A helix lying beside an open strand edge poses a mixed chemical problem. The strand offers backbone groups that need hydrogen-bond partners in the correct register, while the helix presents aromatic, aliphatic and charged side chains close together, all to be covered by one surface. An antibody Fv faced such a site on a phage portal protein from Burkholderiaceae, whose sequence here may represent a single domain. Every structure and every verdict on binding below was computed, and none was measured.

Target sequence: MTAFAYIDIADVPTHLRETSAQRIDSLTGATLIAFEGCPLIGQSEPEKPQQIEFPFPRLQAIRWQLVEWLSYYGINFTVVF

Starting heavy and light variable domains: VH: QVQLVQSGAEVKKPGSSVKVSCKASGGYFNVGRISWVRQAPGQGLEWMGWILPLYRTTNYAQKFQGRVIITADESSNTAYMELNSLKSEDTAVYYCAKWVWEPDPEGGKITFTLSQIWGQGTMVTVSS VL: DIVLTQTPLSLPVSLGDQASISCRSSQSLSASNLNIYFHWYLQKPGQSPKLLIYKTSNRASGVPDRFSGSGSGTDFTLKISRVEAEDLGVYFCSQYNILDGETFGAGTKLELK

The predicted pose of the binder on its target:
């Protein structure tokens, strides 16, 4: 299975949080979060609203674009394999 | 551990140009911006600009716009800063600095914490 | 442009003292529509600067916990709870703005009495 990257939403700059597009997935209850300039859609579960999960795919190009976005805004992250 | 090694000291005449190299060893070169900062003798730090190597986008300080060119070569893991039309006021130590991720592996997880490394500096002396 | 003003410019200490360095920004760094980050650096004699504190209060890797950063708006502070010999050098504050780049304070020299 693919790995996932996790961030704390408190580490995301306020501007990005305020301009994000959010939608609740009616089947799972998860919140889907699209941050400006971020290459991947994050999601959070209702019981853990502060934790944002991203796919962390093996395809290097997509993975490195996510990591660059995190670096640009100084957002620490944890990868779970 | 990522290290940045810069090219050697240079002595230049006014009106000429200098190109300083900054070679990264270790890590993934394309992720994390590379900044150029200079320090005149006995003075503070002055930011010149940065490059995002992944996208090759640059941002230059207004003072240096038109005189500075920052580039990156992924095949050699090297960034360059070229400063044109040199004046005696450009005498300084020139540094490159790079934001990098430090991995901390822990039981099936890896936590990545942002860090920054600096090159050793390159003295550029401009004298007639 | 943002100007950072450090005080004091020179801070004589004895080993074991507490030390406090202030940095004041000409504009608030807390506006919600700005991506502005505040950092502290240490430059020892003959060495490159090293990142000490990033994003106001986060210690860089390998930085001892006797260093702490705080602040918001226009006022930022670096504290050292017990100064050691390896802490001597020049401390710079900086701000980074995605649109305007980076600005540094003039530096504070931490030196023995």
């Amino acid at each position: 299975m693919t790995a996932f990257a996790y961030i704390d939403i408190a580490d995301v700059p306020t501007h990005l949080r305020e301009t994000s597009a959010q939608r609740i997935d009616s089947l799972t209850g998860a919140t889907l979060i699209a941050f400006e300039g971020c290459p991947l859609i994050g999601q959070s579960e209702p019981e853990k609203p502060q934790q944002i999960e991203f796919p962390f795919p093996r395809l290097q190009a997509i993975r490195w674009q996510l990591v660059e976005w995190l670096s640009y805004y100084g957002i620490n992250f944890t990868v779970v394999f | 551990q990522v290290q940045l090694v810069q090219s050697g000291a240079e002595v230049k005449k006014p009106g000429s140009s200098v190109k300083v190299s900054c070679k990264a060893s270790g890590g993934y070169f394309n992720v994390g911006r590379i900044s150029w900062v200079r320090q005149a003798p006995g003075q503070g730090l002055e930011w010149m600009g940065w490059i995002l190597p992944l996208y090759r986008t640059t941002n230059y300080a207004q003072k240096f716009q038109g005189r500075v060119i920052i580039t990156a070569d992924e095949s050699s893991n090297t960034a360059y800063m070229e400063l044109n039309s040199l004046k005696s006021e450009d005498t300084a130590v020139y540094y490159c600095a790079k934001w990098v991720w430090e991995p901390d592996p822990e039981g099936g997880k890896i936590t990545f914490t942002l860090s920054q490394i600096w090159g050793q500096g390159t003295m550029v002396t401009v004298s007639s | 442009d943002i100007v950072l003003t450090q005080t004091p410019l020179s801070l004589p200490v004895s080993l074991g003292d507490q030390a406090s360095i202030s940095c004041r920004s000409s504009q608030s760094l807390s506006a919600s529509n700005l991506n502005i980050y505040f950092h502290w650096y240490l430059q020892k004699p003959g060495q490159s600067p090293k990142l000490l504190i990033y994003k106001t209060s986060n210690r860089a890797s390998g930085v001892p916990d006797r260093f702490s950063g705080s602040g918001s708006g226009t006022d930022f502070t670096l504290k050292i709870s017990r100064v050691e010999a390896e802490d001597l050098g020049v401390y710079f504050c900086s701000q980074y703005n995605i649109l305007d780049g980076e600005t540094f304070g003039a530096g504070t020299k931490l030196e023995l009495k």

Residues are numbered sequentially along each chain, without an antibody numbering scheme, and the antibody's are marked heavy or light. In the starting model, CDR-H3 ran along the target strand from F77 to V80, with heavy I110 and heavy F112 pairing backbone to backbone with target V79 and F77, respectively. Heavy W101 lay between that strand and the target helix containing W64 through Y73. CDR-H1 and CDR-H2 covered the helix, and the light chain met its end and the loop that followed. This design was the first baseline.

The first mutant, light A31→D/light N33→Y, was predicted to bind more tightly. Both positions lay in CDR-L1, at the margin of the interface. Light 31 had no consistent target contact as either alanine or aspartate, and light 33 only grazed target H15 as either asparagine or tyrosine. Elsewhere, light I98 lost its packing against target Y73. The contacts did not explain the gain, and this comparison alone could not assign it to either mutation. Both were carried into the new baseline.

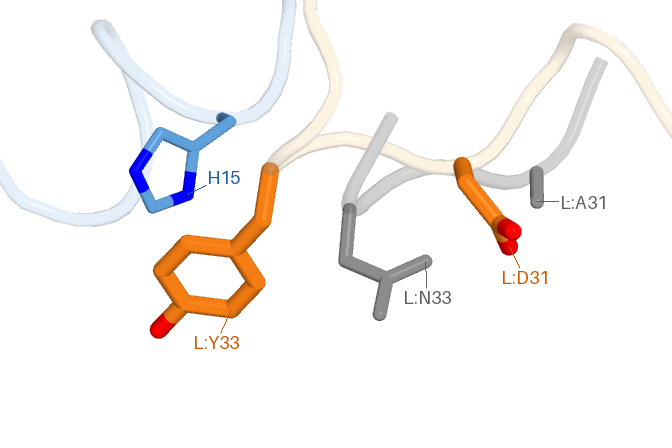
Light A31→D/light N33→Y near target H15, with old side chains in gray, new ones in orange and the target in blue. The close-ups each come from a single predicted structure, whose polar contacts are dashed; the text goes by what most predictions agree on, which may be fewer bonds.

The reversion light D31→A was computed to be unfavorable. Neither side chain made steady contact with the target, but because light Y33 stayed in place, the comparison isolated a contribution from the aspartate in that background. An effect on loop conformation or longer-range electrostatics was possible, though the contacts established neither. Light D31 was retained.

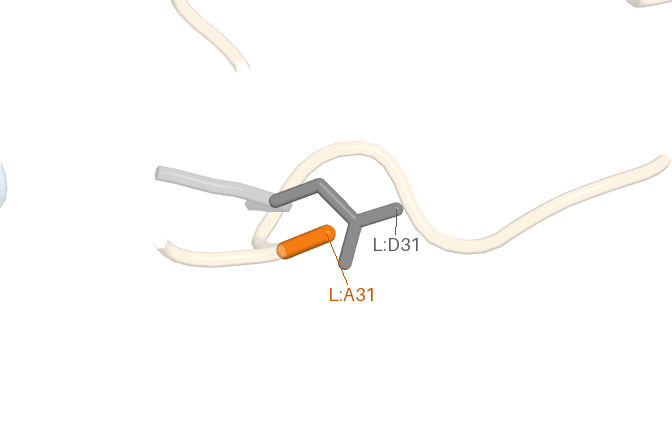
Light D31→A, with no target residue close enough to be drawn.

Heavy T113→R, in CDR-H3, gave a predicted loss. Arginine rested against target N76 as threonine had, and the differences appeared in the light chain. Light S32 gained contact with target T14, while light K55 lost both its packing against target G74 and a hydrogen bond to the backbone of target Y73. Replacing a compact, strand-favoring residue with a long cation may have shifted how the neighboring loops sat. The baseline kept its threonine.

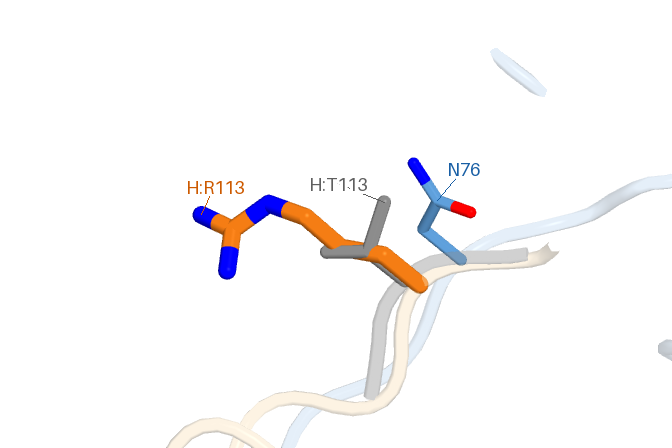
Heavy T113→R beside target N76.

With heavy V31→Y, the antibody was far less likely to bind, by the model. This CDR-H1 valine had nestled against W64 and V67 on the target helix, a small nonpolar group on a nonpolar patch. The tyrosine mutant could not be placed reliably on the target, so there were no new contacts to interpret. A reasonable inference was that the ring needed more room than the patch allowed, and valine stayed.

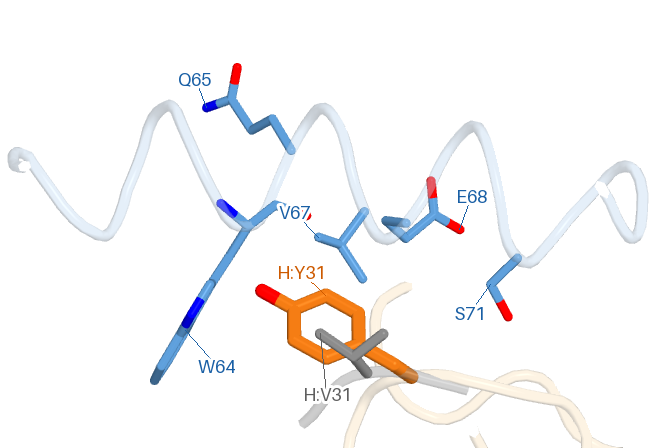
Heavy V31→Y with target W64, Q65, V67, E68 and S71.

Heavy L54→N, in CDR-H2, was expected to hurt greatly. In the baseline, leucine lay against target Q65 and E68, whereas the asparagine mutant yielded no trustworthy complex. Glutamine and glutamate have polar tips, but their methylene stems offer a surface for hydrophobic packing. A short polar amide was probably a poor cover for those stems, and the mutation was dropped.

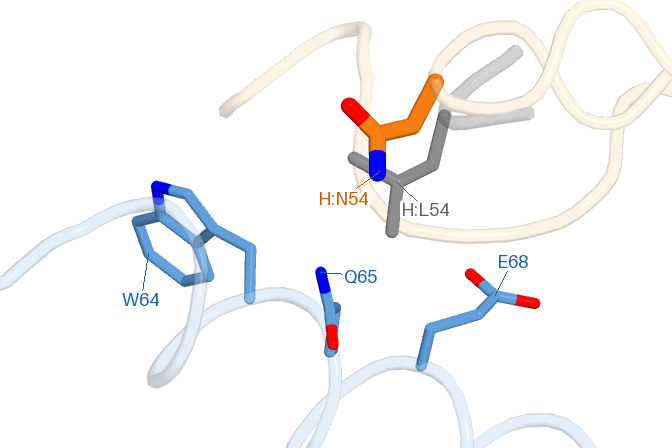
Heavy L54→N laid onto the baseline pose, with target W64, Q65 and E68.

A large predicted loss followed heavy L114→T. This CDR-H3 leucine had covered target G74 while hydrogen-bonding to target N76 through its backbone. With threonine, the binding geometry became uncertain. Threonine has the same backbone groups to offer, so the side chain was the likelier cause: shorter, more polar and branched nearer the main chain, it may have failed to cover the surface that a glycine leaves exposed. Leucine remained.

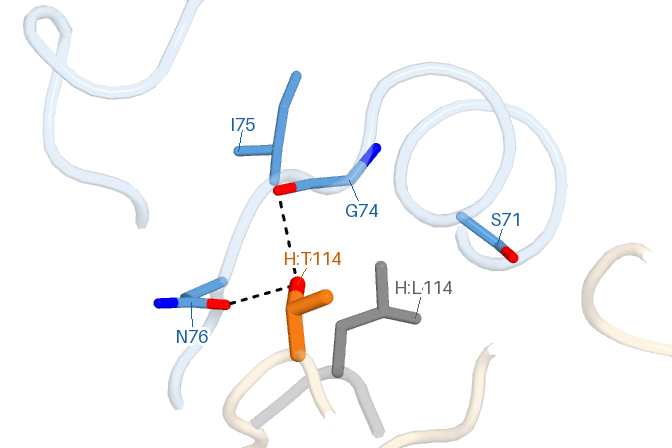
Heavy L114→T with target S71, G74, I75 and N76.

Heavy F112→W was computed to be strongly unfavorable. The phenylalanine sat within the CDR-H3 strand pairing, its backbone bonded to that of target F77 and its ring against target F77 and V79. The model found no dependable arrangement for the tryptophan mutant. Strand pairing restricts where a side chain can point, so the larger indole may have been unable to fit without disturbing the backbone. The baseline was unchanged.

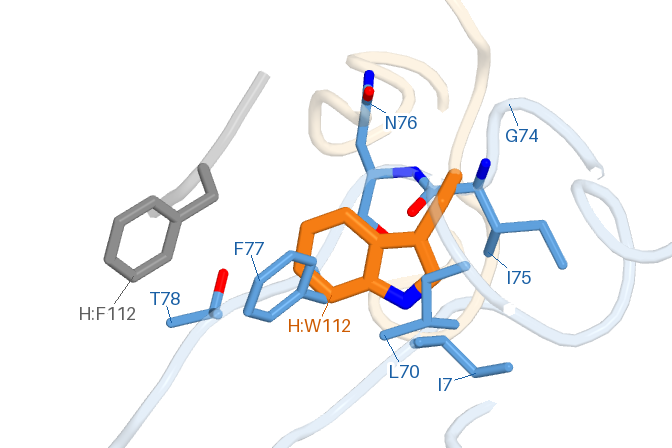
Heavy F112→W laid onto the baseline pose, with target residues including I7, L70, I75 and F77.

The mutant carrying heavy L54→M was predicted to bind more tightly. Methionine kept leucine's contacts with target Q65 and E68 and also reached target W64. Its flexible, unbranched chain plausibly followed the helix surface more closely while preserving the nonpolar character that asparagine had lacked. The gain came even though heavy V31 lost contact with target W64 and light K55 lost hydrogen bonds to the backbones of target D11 and Y73. Heavy M54 joined the two light-chain mutations in the baseline.

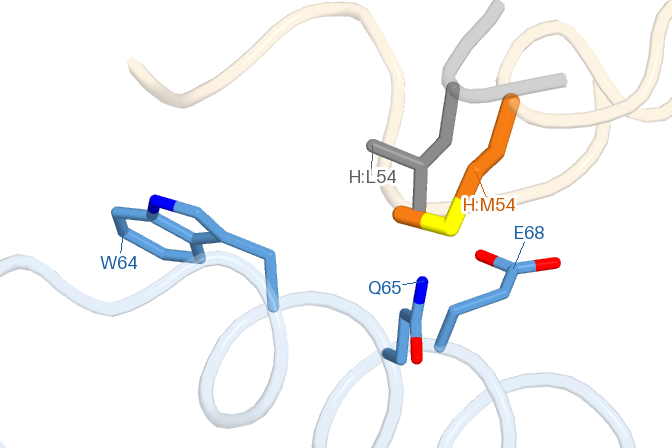
Heavy L54→M with target W64, Q65 and E68.

Heavy K109→V, in CDR-H3, was predicted to make the antibody bind much more weakly. Valine touched T78 and V80 on the target strand just as lysine had, so the contacts left the result unexplained. Lysine's charge, its reach or its influence on loop shape might have mattered. Keeping the same neighbors evidently did not make two side chains equivalent, and lysine was kept.

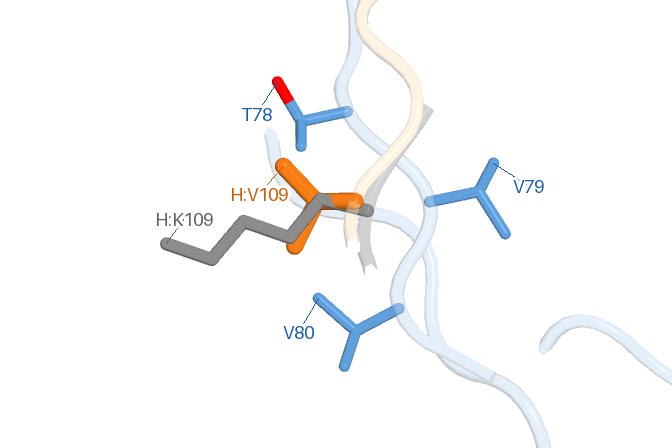
Heavy K109→V alongside target T78, V79 and V80.

Heavy F112→A produced a large predicted loss. Alanine could in principle have maintained the backbone pairing with target F77, but it removed the ring that lay against target F77 and V79, and no convincing bound structure emerged. Read together with the tryptophan result, this suggested a space that needed filling but tolerated little extra bulk. Phenylalanine again stayed.

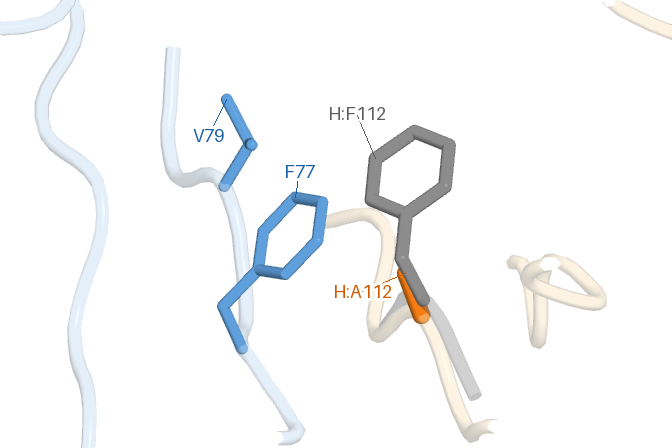
Heavy F112→A with target F77 and V79.

Heavy W101→Y, in CDR-H3, was computed to be favorable. Tryptophan had contacted target V67, L70, S71, I75, N76 and F77, where the helix turned toward the strand. Tyrosine preserved that packing except at N76 and added hydrogen bonds to the backbones of target L70, S71 and I75. The end of a helix often leaves carbonyls without helical partners, so a hydroxyl carried on a ring probably suited both the polar and nonpolar parts of this corner. Heavy V31 also regained target W64, and light Y33 settled against target H15. The baseline now included heavy Y101.

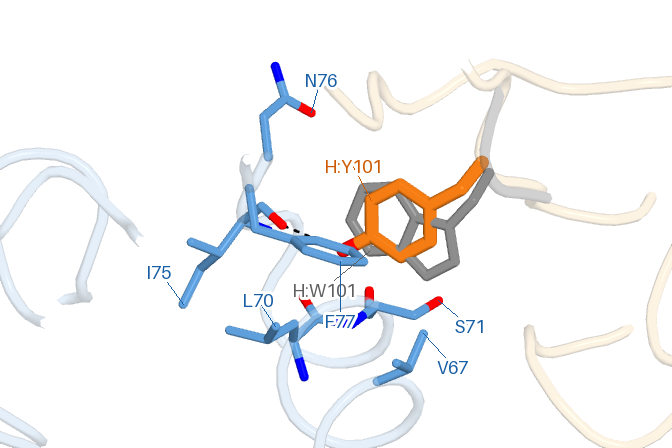
Heavy W101→Y among target V67, L70, S71, I75, N76 and F77.

By the model, heavy G32→L made binding far less likely. The backbone of this CDR-H1 glycine had hydrogen-bonded to target E68. Leucine lost that bond and only brushed the glutamate, while light Y33 lost its packing against target H15. Glycine permits close approach and backbone angles that other residues resist, and either property could have supported the bond. The mutation was not kept.

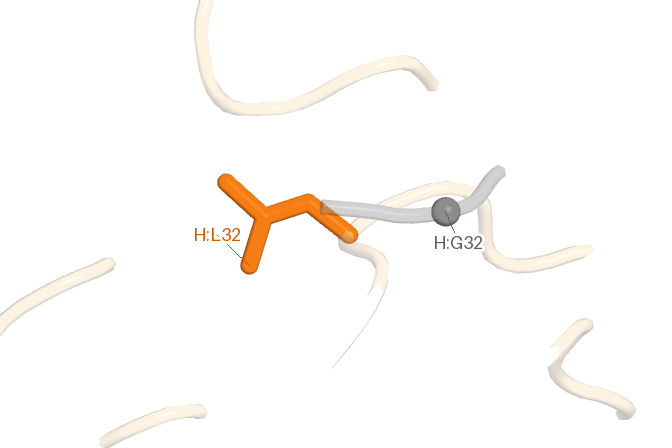
Heavy G32→L with the earlier binder laid onto the new pose and no target residue near enough to be drawn.

Light Y37→H, in CDR-L1, was computed to be about neutral. Tyrosine had formed a hydrogen bond to the backbone of target Y73, whereas the shorter histidine made only glancing contact with target Y73 and G74. The bond apparently contributed little overall, as can happen when water serves nearly as well as a partner. With no clear advantage for histidine, the baseline kept tyrosine.

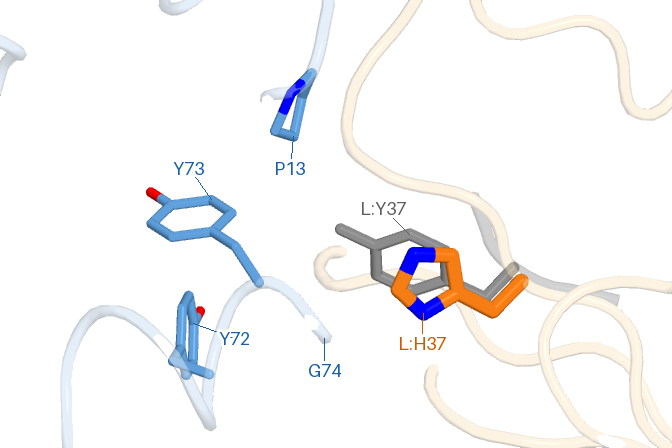
Light Y37→H with target P13, Y72, Y73 and G74.

The double mutation heavy Y28→E/heavy L114→P was expected to hurt. In CDR-H1, glutamate still touched target W64 but put a charge where an aromatic ring had been. In CDR-H3, proline lay against target G74 and N76 without leucine's backbone hydrogen bond to N76, consistent with its missing amide hydrogen and constrained geometry. Light K55 meanwhile regained its bond to the backbone of target Y73. Either mutation or both could have caused the loss, and neither was carried forward.

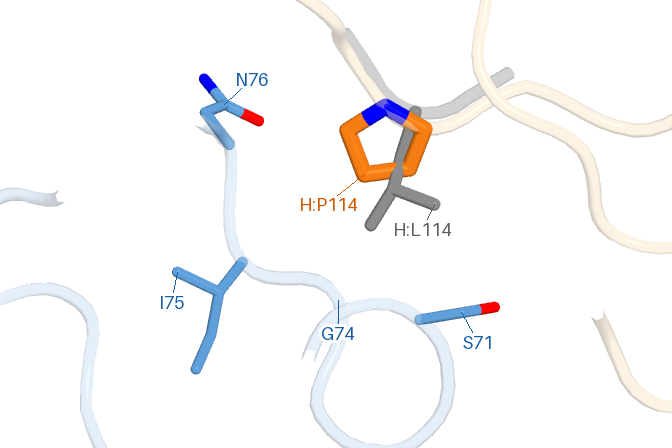
Heavy L114→P with target S71, G74, I75 and N76.

The heavy M54→Y mutant was predicted to bind more weakly. Where methionine had stretched across target W64, Q65 and E68, tyrosine only skimmed Q65. Greater size alone was therefore an unlikely explanation for methionine's advantage. Across the residues tried here, a pliable nonpolar chain seemed to suit the helix better than a rigid ring or a short amide, and methionine remained.

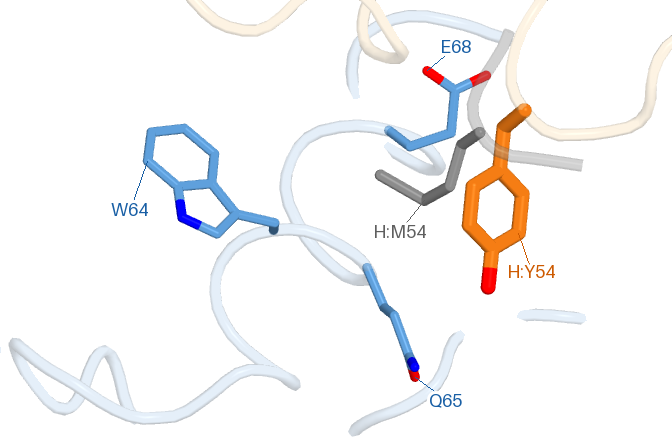
Heavy M54→Y with target W64, Q65 and E68.

Heavy Y101→L brought a predicted loss. Leucine retained contact with target F77 but gave up the packing against target V67, L70, S71 and I75, along with tyrosine's hydrogen bonds to the target backbone. Both aromatic residues had spanned this corner, which suggested that hydrophobicity without their reach and breadth was insufficient. Tyrosine stayed.

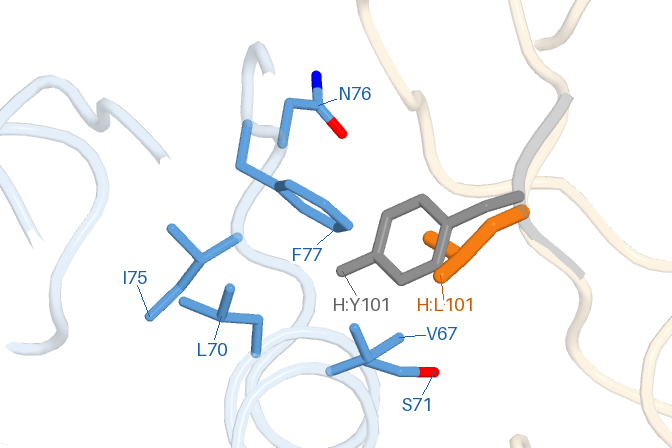
Heavy Y101→L among target V67, L70, S71, I75, N76 and F77.

The best design overall carried light A31→D/light N33→Y/heavy L54→M/heavy W101→Y. It was predicted to bind far more tightly than the starting antibody, and its interface was modelled with confidence.

Final heavy and light variable domains: VH: QVQLVQSGAEVKKPGSSVKVSCKASGGYFNVGRISWVRQAPGQGLEWMGWILPMYRTTNYAQKFQGRVIITADESSNTAYMELNSLKSEDTAVYYCAKWVYEPDPEGGKITFTLSQIWGQGTMVTVSS VL: DIVLTQTPLSLPVSLGDQASISCRSSQSLSDSYLNIYFHWYLQKPGQSPKLLIYKTSNRASGVPDRFSGSGSGTDFTLKISRVEAEDLGVYFCSQYNILDGETFGAGTKLELK

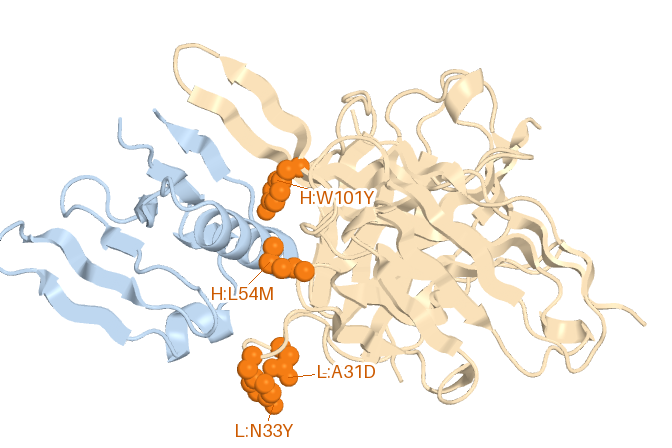
The whole final complex, with the target in pale blue, the antibody in pale orange and side chains that differ from the start as orange spheres.

For this target, the predictions favored an interface carried mainly by the heavy chain, with CDR-H3 paired to the target strand through heavy I110 and F112. Along that stretch they preferred phenylalanine at heavy 112 to both a larger and a smaller residue, with lysine at heavy 109, threonine at heavy 113 and leucine at heavy 114. At the end of the helix, they favored tyrosine at heavy 101, an aromatic ring that could also hydrogen-bond to the target backbone. Along the helix, they preferred a flexible nonpolar chain at heavy 54, best supplied by methionine, a compact valine at heavy 31 and glycine at heavy 32 beside target E68. In the light chain, aspartate at light 31 was expected to help without steady contact, and light 37 tolerated histidine. The changes they argued against most strongly were added bulk at heavy 31 or 32, a change of size at heavy 112, valine in place of heavy K109, and short polar side chains at heavy 54 or 114.